# Design review: an antibody Fv against a Spirochaetaceae 2Fe-2S protein

The binder covered a surface of helices, loops and a strand edge, where exposed hydrophobic side chains lay among glutamates. That surface belongs to a 2Fe-2S ferredoxin-type domain-containing protein from Spirochaetaceae. All structures and binding effects described here were computed, and none was measured.

Target sequence: MLIEFVLNDEPTSVEVPAYKRLADVLREGFNLTGLRSACGKGYCGLCTVVLNEELVYSCMIPVFQIRGKSVQTIEGYAETEGFNDVFEGFKEAGVHLCDYCAPTRTLTTGILLDRYVRPDARQIEEILSSVKCNCTPYETLKKGILLTSQIRQKRLKS

Starting Fv: VH: EVHLLESGGNLVQPGGSLRLSCAASGFVSPYSAMSWVRQAPGKGLEWVSGVNGIGGSTDYADAVKGRFTITRDNSKNTLYLQMNSLRAEDTAIYYCAKLKYRGRGLNLYSWGQGTLVTVSS VL: DIQMTQSPSSLSASVGDRVTITCQASQDINIFLAWYQQKPGKAPELRIYDASTLLTGVPSRFSGSGSGTDFTFTISSLQPEDIATYYCQQNKNPPLTFGPGTKVDIK

Predicted structure:
Amino acid sequence: MLIEFVLNDEPTSVEVPAYKRLADVLREGFNLTGLRSACGKGYCGLCTVVLNEELVYSCMIPVFQIRGKSVQTIEGYAETEGFNDVFEGFKEAGVHLCDYCAPTRTLTTGILLDRYVRPDARQIEEILSSVKCNCTPYETLKKGILLTSQIRQKRLKS
Amino acid sequence: EVHLLESGGNLVQPGGSLRLSCAASGFVSPYSAMSWVRQAPGKGLEWVSGVNGIGGSTDYADAVKGRFTITRDNSKNTLYLQMNSLRAEDTAIYYCAKLKYRGRGLNLYSWGQGTLVTVSS
Amino acid sequence: DIQMTQSPSSLSASVGDRVTITCQASQDINIFLAWYQQKPGKAPELRIYDASTLLTGVPSRFSGSGSGTDFTFTISSLQPEDIATYYCQQNKNPPLTFGPGTKVDIK
């Protein structure tokens, strides 16, 4: 099945079985390895990507569902000013991420703040719990998100 | 728009060492992949080394493995190439390049002007 | 490591001629192939990625095709400003190897 979609702001296509998992298509067909393939059952969240502005577990998405839609991975997000906000906010907060979770934690924080530039405690908790990784203390991650929010508010105001 | 400026190219004797620098201006994410590419006089392009921003891994061409070390300093927005045990065949213009995702892969999208390294006795 | 070869090593053609350059990979690289143009005394510039997709702003006389191991770069009507050396490069796996280049001149 030929599937046409937008990947990291570029129109593209792929010919694969309709039920192939999006995570496998992105890693194997597009060499996008910043998304991790760990649990394969929607638990760990390390396969998270953006599908039409929504965070989804790409291991739970059959590829036919992306037809005509936009997919964004950490590789594409890393080229944006929004990513730089997260990098600076995490640095200021002293957030130190392991190589395995860093792409996912960075992406999910950036997308949260795209949707809610001043997130409330529930919104922060939901994003942090969506990724199962113990490399960084919860309070440090929360501080990182809040500092990123402040940095982004200042950048957007100017 | 990213501007890359290489420096540190010089004349050195075989067995010597040099450190090349690549200063970046404009937006360069710490997750951006970057590479060194060299071109010997009158010869083709040769990919030398790269750092992958996602996960921070480094890779080297066989010809330089064990002698060259790529590093980056994100606080200074600078890429480095430490070149040890230099040989005559390392004589080349050394380019710094920033990679960008276009389509399915990383492509050498932004290039510096190059810095000349000459290894001669 | 993936080895890349190109043919011919050099060519001369008249303005308006069709120019064809081939590139071969030592193993299957799907469409993970880019073409770079290097004008004399300048740094290389990306022209084609994914074997066949023109970078924005590249003239339509340039085209690329192929997949797997065999790739072709074509200039449909050679212009004086196309004098350069053209390199293919695989970007499937590090080391990100280049072909040896094809020098294109106007006779």
């Amino acid at each position: 099945m030929l599937i046409e979609f937008v990947l990291n702001d570029e129109p593209t296509s792929v010919e694969v079985p309709a039920y192939k998992r999006l995570a496998d298509v992105l890693r194997e067909g597009f060499n996008l390895t910043g998304l991790r393939s760990a649990c394969g059952k929607g638990y760990c969240g390390l396969c998270t990507v953006v599908l039409n502005e929504e965070l989804v577990y790409s291991c739970m998405i059959p590829v036919f569902q992306i037809r005509g839609k936009s997919v964004q991975t950490i590789e594409g997000y890393a080229e944006t000013e929004g990513f730089n906000d997260v990098f600076e906010g995490f640095k200021e907060a002293g957030v130190h991420l392991c190589d395995y979770c860093a792409p996912t934690r960075t992406l999910t924080t950036g997308i949260l703040l795209d949707r809610y530039v001043r997130p409330d405690a529930r919104q922060i908790e939901e994003i942090l719990s969506s990724v199962k990784c113990n490399c960084t203390p919860y309070e440090t991650l929360k501080k990182g998100i809040l500092l990123t929010s402040q940095i982004r508010q200042k950048r957007l105001k100017s | 728009e990213v501007h890359l400026l290489e420096s540190g190219g010089n004349l050195v004797q075989p067995g010597g060492s040099l450190r090349l620098s690549c200063a970046a201006s404009g937006f360069v994410s710490p997750y951006s992949a970057m590479s060194w590419v060299r071109q010997a006089p009158g010869k083709g392009l040769e990919w030398v080394s790269g750092v992958n921003g996602i996960g921070g891994s480094t890779d080297y061409a066989d010809a330089v493995k064990g002698r060259f070390t790529i590093t980056r300093d994100n606080s200074k927005n600078t890429l480095y190439l430490q070149m040890n045990s230099l040989r005559a065949e390392d004589t080349a213009i050394y380019y710094c390049a920033k990679l960008k995702y276009r389509g399915r892969g990383l492509n050498l999208y932004s290039w510096g002007q190059g810095t000349l390294v000459t290894v001669s006795s | 490591d993936i080895q890349m070869t190109q043919s011919p090593s050099s060519l001369s053609a008249s303005v308006g001629d069709r120019v064809t350059i081939t590139c071969q990979a030592s193993q299957d690289i799907n469409i993970f192939l880019a073409w770079y143009q290097q004008k004399p005394g300048k740094a290389p510039e990306l022209r084609i990625y994914d074997a066949s997709t023109l970078l924005t702003g590249v003239p339509s006389r340039f085209s690329g095709s192929g997949s797997g191991t065999d790739f072709t770069f074509t200039i449909s009507s050679l212009q004086p400003e196309d004098i350069a050396t053209y390199y293919c490069q695989q970007n499937k796996n590090p080391p990100l190897t280049f072909g040896p280049g094809t020098k294109v001149d106007i006779k």

Numbering is sequential along each chain. HC and LC mark the binder's heavy and light chains, and unmarked residues are the target's.

Initially, HC CDR-H1 lay across the helical residues Ile74, Ala78, Phe83, Asn84 and Phe87. HC CDR-H3 reached Glu79, Phe30, Leu32 and the Glu10 strand, while the LC met Glu10, Phe30 and Asn31. Each round was compared with the parent, the best design up to that point, and its changes were dropped unless noted as kept.

## The helical face and the loop around Asn31

Round 1 changed HC phenylalanine 27 to lysine and HC lysine 98 to arginine, and predicted binding was weaker. In the parent, HC Phe27 rested against Asn84 and HC Lys98 formed a salt bridge with Glu79. Arginine preserved the positive charge, but the variant could not be placed reliably, so the fate of that bridge was unknown.

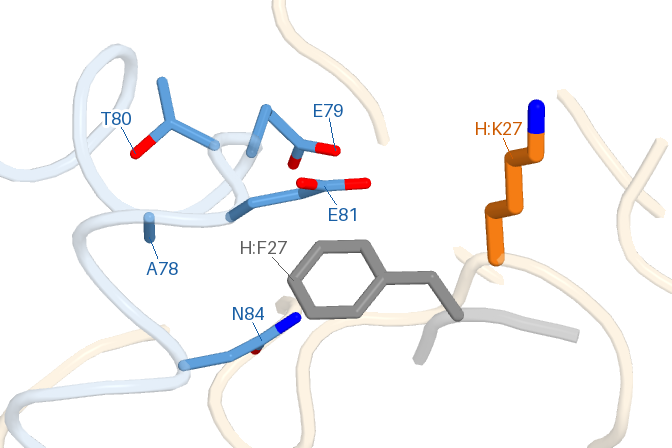
HC phenylalanine 27 to lysine near target Glu79 and Asn84, with the old side chain gray, the new one orange and target residues blue. Here and below, any dashes link polar atoms that lie close in one sampled model; the text follows the consensus of the predictions, so the two can differ.

In round 2, HC phenylalanine 27 to threonine alone was predicted to be deleterious. Again no dependable complex emerged. A small polar side chain probably could not replace the broad ring against Asn84.

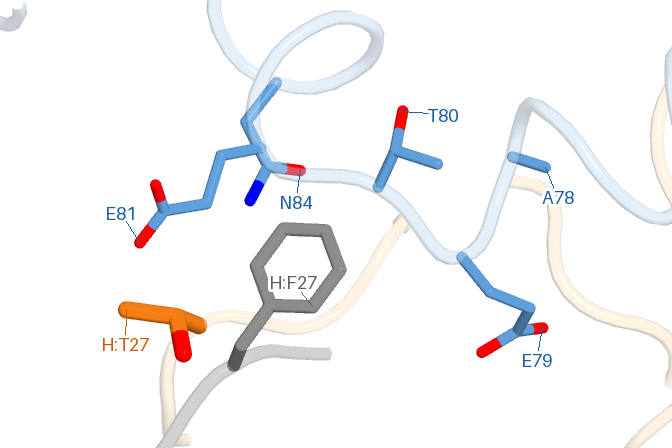
HC phenylalanine 27 to threonine, with target Ala78 through Glu81 and Asn84.

Round 3 combined HC serine 29 to valine, HC tyrosine 101 to arginine and HC arginine 104 to isoleucine. Predicted binding was much weaker, and the binding mode uncertain. HC Ser29 had hydrogen-bonded to the Ala78 backbone, and HC Arg104 to the backbones of Ser13 and Gly29, which aliphatic side chains cannot do. The ring covering Leu32 was also gone, so no single loss could be blamed.

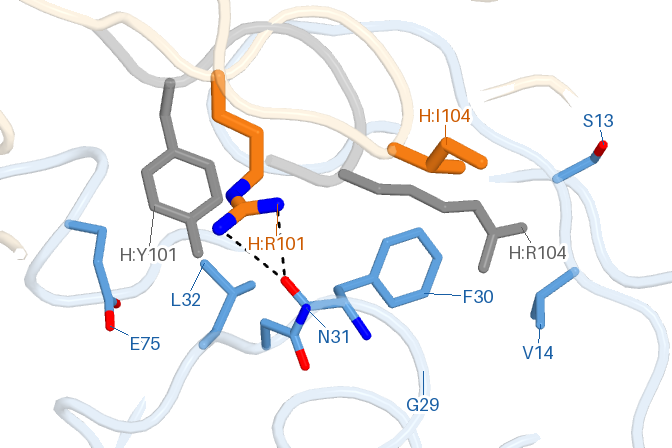
HC tyrosine 101 to arginine and HC arginine 104 to isoleucine, with target Ser13, Gly29, Phe30 and Leu32.

LC lysine 92 to aspartate, in round 4, was predicted to be deleterious. The lysine had bonded to Asn31 through its backbone, which aspartate could in principle also do. Added negative charge may have suited this acidic surface poorly, but the model was too uncertain to show a cause.

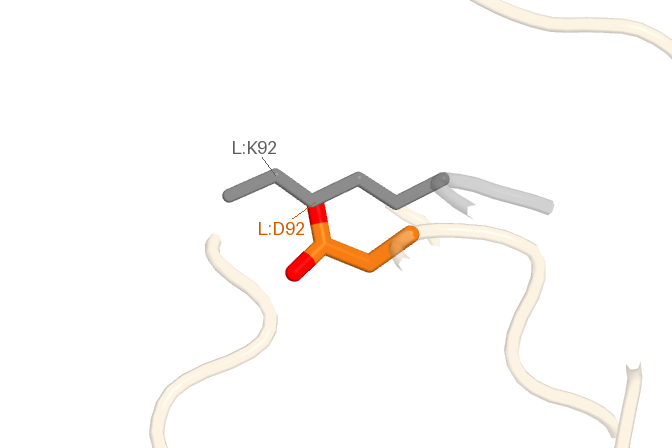
LC lysine 92 to aspartate, with no target residue close enough to draw.

## CDR-H2, CDR-H3 and the strand edge

Round 5 changed HC glycine 55 to valine. Predicted binding was stronger, and this design became the parent. The glycine had grazed Asp99 and the valine only brushed Thr33, but neighbouring HC Ile54 gained a backbone hydrogen bond to Arg36. Valine restricts the backbone more than glycine, so it may have settled CDR-H2 into a useful shape.

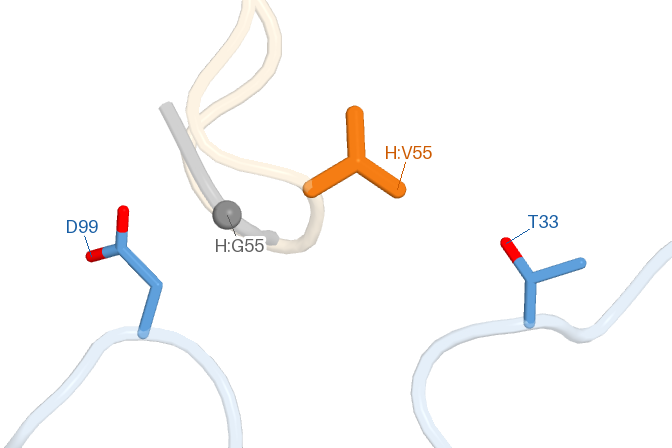
HC glycine 55 to valine, with target Thr33 and Asp99.

Round 6 brought together HC phenylalanine 27 to lysine, HC arginine 104 to methionine and LC tyrosine 49 to leucine, a set predicted to be strongly deleterious. No trustworthy pose was found. The changes removed the ring against Glu79 and Asn84, the group bonding to Ser13 and Gly29, and the hydroxyl bonding to Glu10, plausibly loosening several anchors at once.

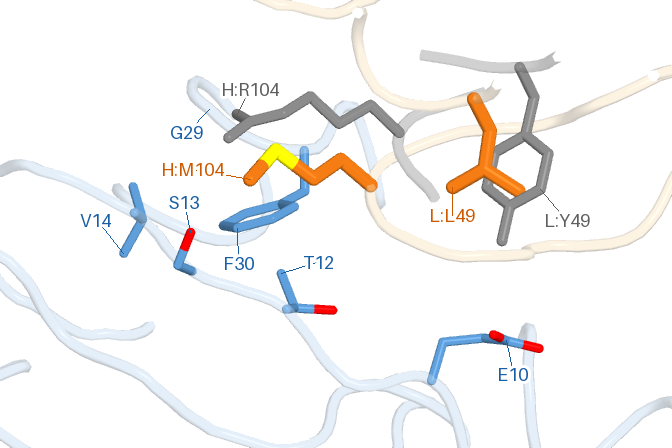
HC arginine 104 to methionine and LC tyrosine 49 to leucine, with target Glu10, Ser13, Gly29 and Phe30.

With HC isoleucine 54 to phenylalanine, HC glycine 56 to tyrosine and HC tyrosine 101 to phenylalanine, round 7 gave weaker predicted binding. HC Phe54 retained the Arg36 bond and spread onto Ile74 and Ala78, while HC Tyr56 reached Asp99. HC Phe101 still covered Leu32 and Glu75 but lacked the hydrogen bond that the parent's tyrosine made to the Phe30 backbone. That loss, or crowding in CDR-H2, may have outweighed the added packing.

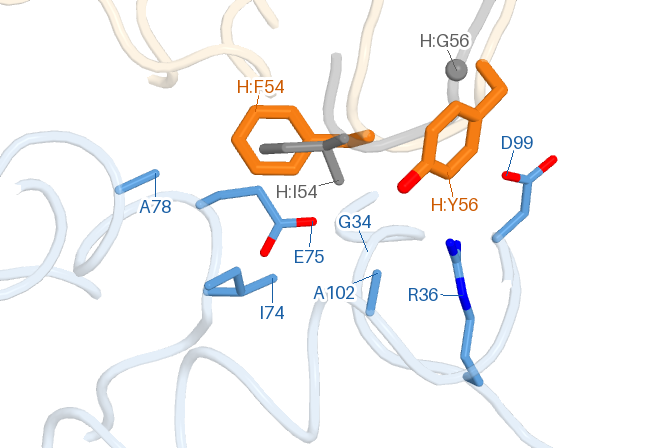
HC isoleucine 54 to phenylalanine and HC glycine 56 to tyrosine, with target Arg36, Ile74, Ala78 and Asp99.

Round 8 changed only HC tyrosine 101 to aspartate, and predicted binding was far weaker. The short carboxylate merely skimmed Asn31, Leu32 and Glu75, giving up the packing and the Phe30 bond. HC Gly103 lost its bond to Glu10, HC Arg104 traded Ser13 and Gly29 for the Pro11 backbone, and LC Asp50 came close to the like-charged Glu10. The tyrosine therefore seemed to position the whole loop.

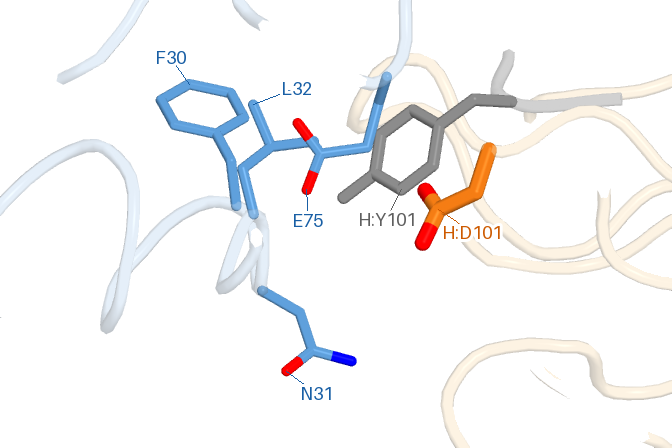
HC tyrosine 101 to aspartate, with target Phe30, Asn31, Leu32 and Glu75.

HC tyrosine 109 to aspartate was predicted to be neutral in round 9. Neither side chain touched the target consistently, which probably explained why the substitution so costly at HC position 101 was tolerated here.

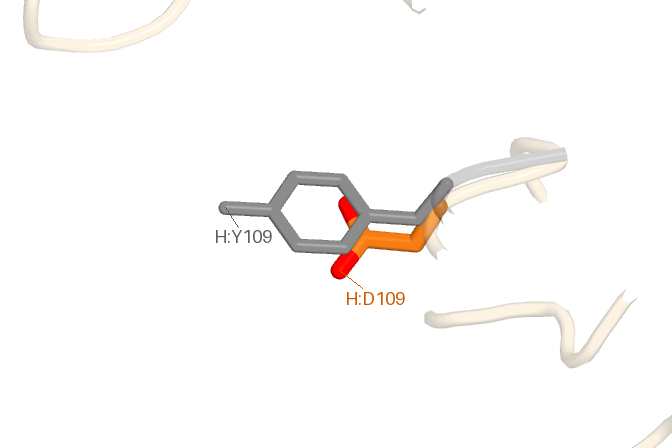
HC tyrosine 109 to aspartate, with no target residue within drawing range.

## CDR-H1 and its neighbours along the helices

Round 10 changed HC phenylalanine 27 to tyrosine, HC tyrosine 31 to glycine and LC phenylalanine 32 to tyrosine, leaving predicted binding about the same. HC Gly31 gave up the ring's packing on Ile74 and Phe83 and its bond to Thr106. HC Ser29 left Phe83, and the Arg36 bond disappeared. However, HC Tyr27 bonded to the Thr80 backbone and HC Ser32 to Glu79, while LC Tyr32 stayed on Asn31. Gains and losses apparently balanced.

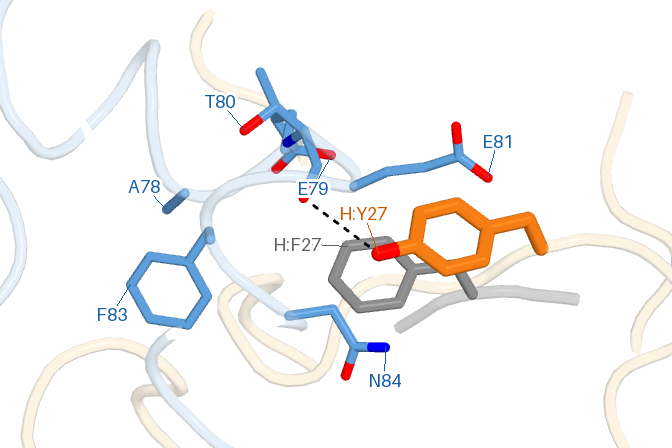
HC phenylalanine 27 to tyrosine, with target Glu79, Thr80, Glu81 and Asn84.

Round 11 paired HC isoleucine 54 to valine with HC tyrosine 101 to arginine and was predicted to be deleterious. HC Val54 touched Ile74 and Glu75 but lacked the Arg36 bond. HC Arg101 preserved the Phe30 bond and Leu32 packing, yet lost Glu75 despite their opposite charges. Either loss could have been responsible.

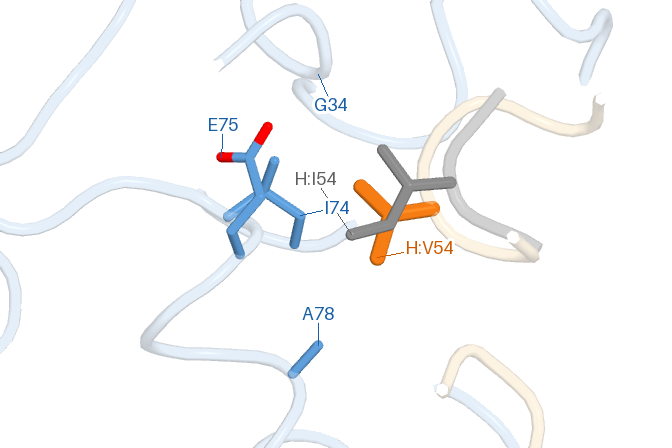
HC isoleucine 54 to valine, with target Gly34, Ile74, Glu75 and Ala78.

After HC serine 29 to histidine, HC proline 30 to valine and HC isoleucine 54 to methionine in round 12, predicted binding was much weaker. HC His29 reproduced the serine's contacts, but HC Val30 held only Phe87 where proline had also covered Phe83. HC Met54 exchanged Arg36 and Glu75 for Ile74 and Pro103, and HC Phe27 slid from Asn84 toward Glu81. Both loops may have become less well seated.

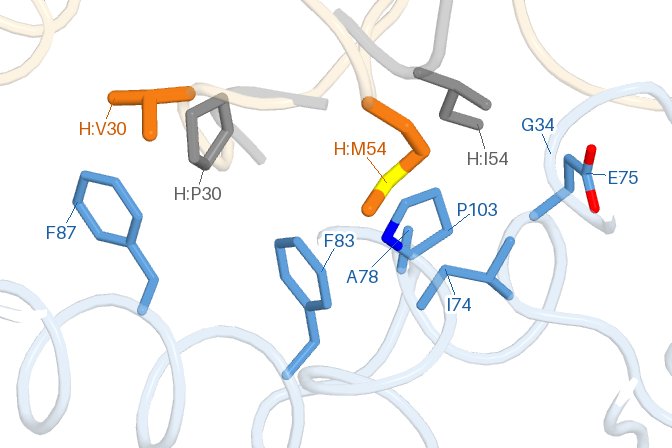
HC isoleucine 54 to methionine and HC proline 30 to valine, with target Ile74, Phe83, Phe87 and Pro103.

Round 13, HC phenylalanine 27 to tyrosine plus HC serine 32 to aspartate, was predicted to be deleterious. HC Tyr27 lay against Phe83 and Asn84, whereas HC Asp32 put a negative charge beside Glu79, which the serine had only grazed. Repulsion was the likelier cause, since HC Tyr27 had also appeared in a neutral combination.

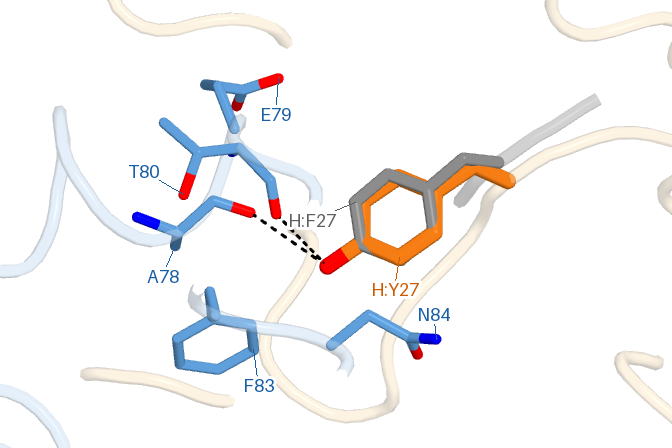
HC phenylalanine 27 to tyrosine, with target Glu79, Phe83 and Asn84.

## The light chain and the surrounding rim

Round 14 changed LC isoleucine 31 to lysine and LC leucine 96 to tyrosine. The pair was predicted to be beneficial, and both were kept. Neither position contacted the target steadily before or after, and HC Arg104 lost its Gly29 bond, so the contacts did not explain the gain.

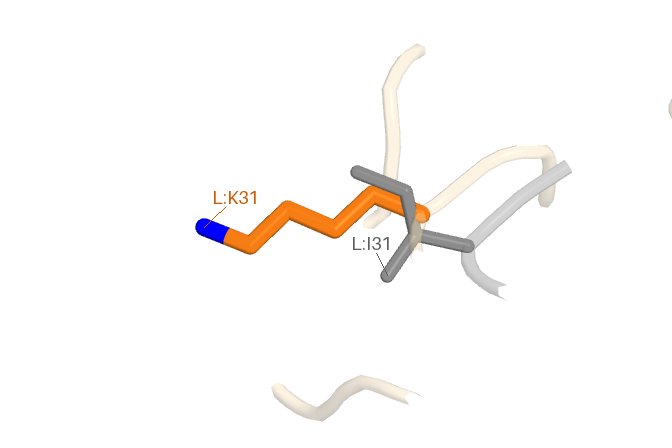
LC isoleucine 31 to lysine, with no target residue near enough to show.

Round 15 introduced LC phenylalanine 32 to isoleucine and LC asparagine 91 to serine, and predicted binding weakened. The ring had rested on Phe30 and Asn31, whereas isoleucine made no lasting contact. LC position 91 only brushed Asn31 in either form, pointing to the missing ring as the probable cause.

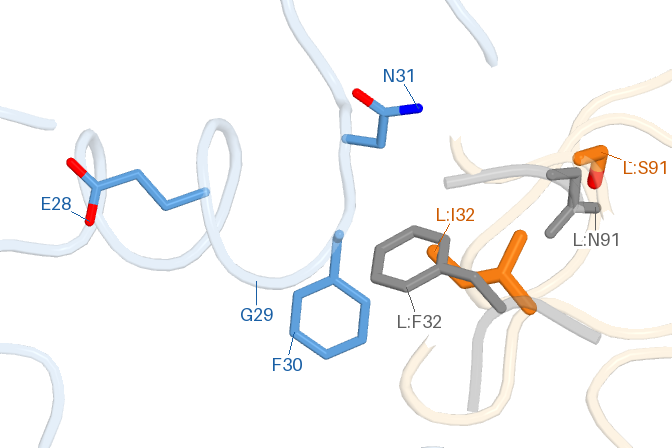
LC phenylalanine 32 to isoleucine and LC asparagine 91 to serine, with target Glu28 through Asn31.

HC proline 30 to arginine with LC tyrosine 49 to phenylalanine was predicted to be deleterious in round 16. LC Phe49 still packed against Glu10 but had no hydroxyl to bond with it. CDR-H1 shifted toward Phe87, with HC positions 27, 29 and 30 all leaving Phe83. As in round 12, replacing the proline coincided with poorer coverage of Phe83.

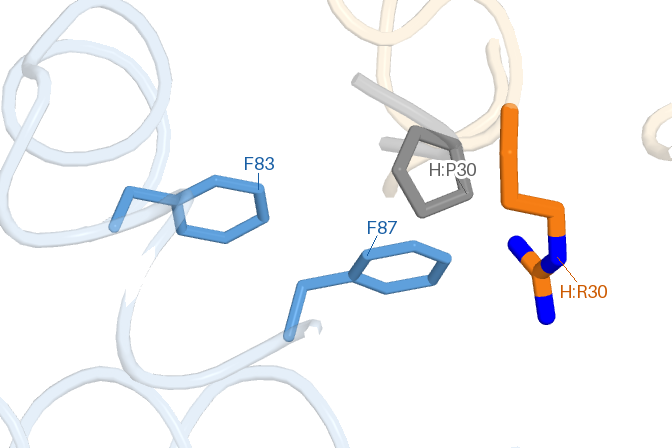
HC proline 30 to arginine, with target Phe83 and Phe87.

Round 17 combined HC isoleucine 54 to leucine, HC tyrosine 109 to aspartate and LC threonine 53 to asparagine. Predicted binding was stronger, and all three were kept. HC Leu54 preserved the Arg36 bond and the packing on Ile74 and Glu75, and added Gly34 and Pro103. HC Asp109 made no steady contact, and LC Asn53 just reached Pro11. HC Ser29 and HC Tyr31 settled onto Ala78, although the bonds from HC Tyr31 to Thr106 and HC Gly103 to Glu10 were lost. Leucine's fit was a plausible explanation, but it was never tested alone.

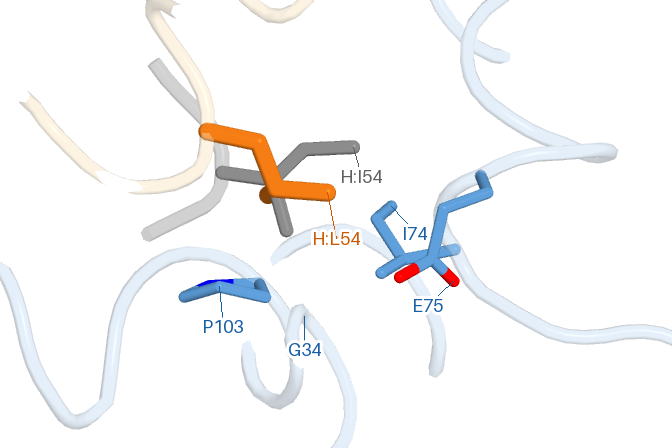
HC isoleucine 54 to leucine, with target Gly34, Ile74, Glu75 and Pro103.

## What the predictions favor on this surface

The round 17 design was the best overall, with a confidently modelled interface and much stronger predicted binding than the start. It carried HC Leu54, HC Val55, HC Asp109, LC Lys31, LC Asn53 and LC Tyr96.

Final Fv: VH: EVHLLESGGNLVQPGGSLRLSCAASGFVSPYSAMSWVRQAPGKGLEWVSGVNGLVGSTDYADAVKGRFTITRDNSKNTLYLQMNSLRAEDTAIYYCAKLKYRGRGLNLDSWGQGTLVTVSS VL: DIQMTQSPSSLSASVGDRVTITCQASQDINKFLAWYQQKPGKAPELRIYDASNLLTGVPSRFSGSGSGTDFTFTISSLQPEDIATYYCQQNKNPPYTFGPGTKVDIK

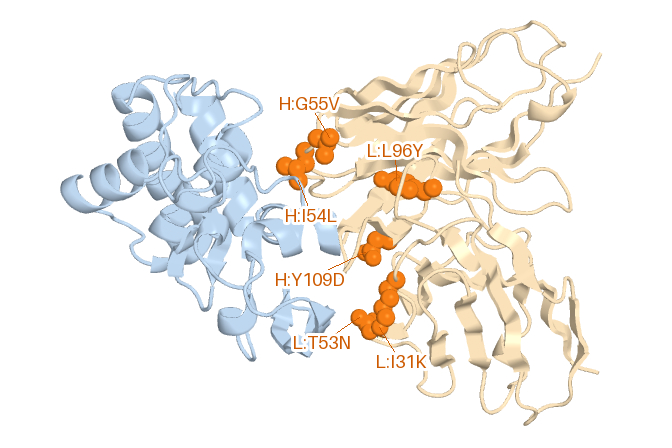
The final complex, with the target pale blue, the binder pale orange and side chains that differ from the start as orange spheres.

On the helices, the predictions favored an aromatic at HC 27 and proline at HC 30, covering Phe83, Asn84 and Phe87. Beside them, they favored leucine at HC 54, with its backbone bonded to Arg36, and valine over glycine at HC 55.

Around the Asn31 loop, the preferred residues were tyrosine at HC 101 against Leu32 and Glu75, and an aromatic at LC 32. The best design also held Glu79 with HC Lys98, Glu10 with HC Arg102 and LC Tyr49, and the Ser13 backbone with HC Arg104. These polar anchors were never changed singly, so their individual worth remained uncertain.

The predictions argued against removing the rings at HC 27, HC 101 and LC 32, and against aspartate at HC 101, LC 92 or, probably, HC 32. Negative charge was tolerated away from the interface, but the target's glutamates appeared best met by positive side chains and hydrogen-bond donors.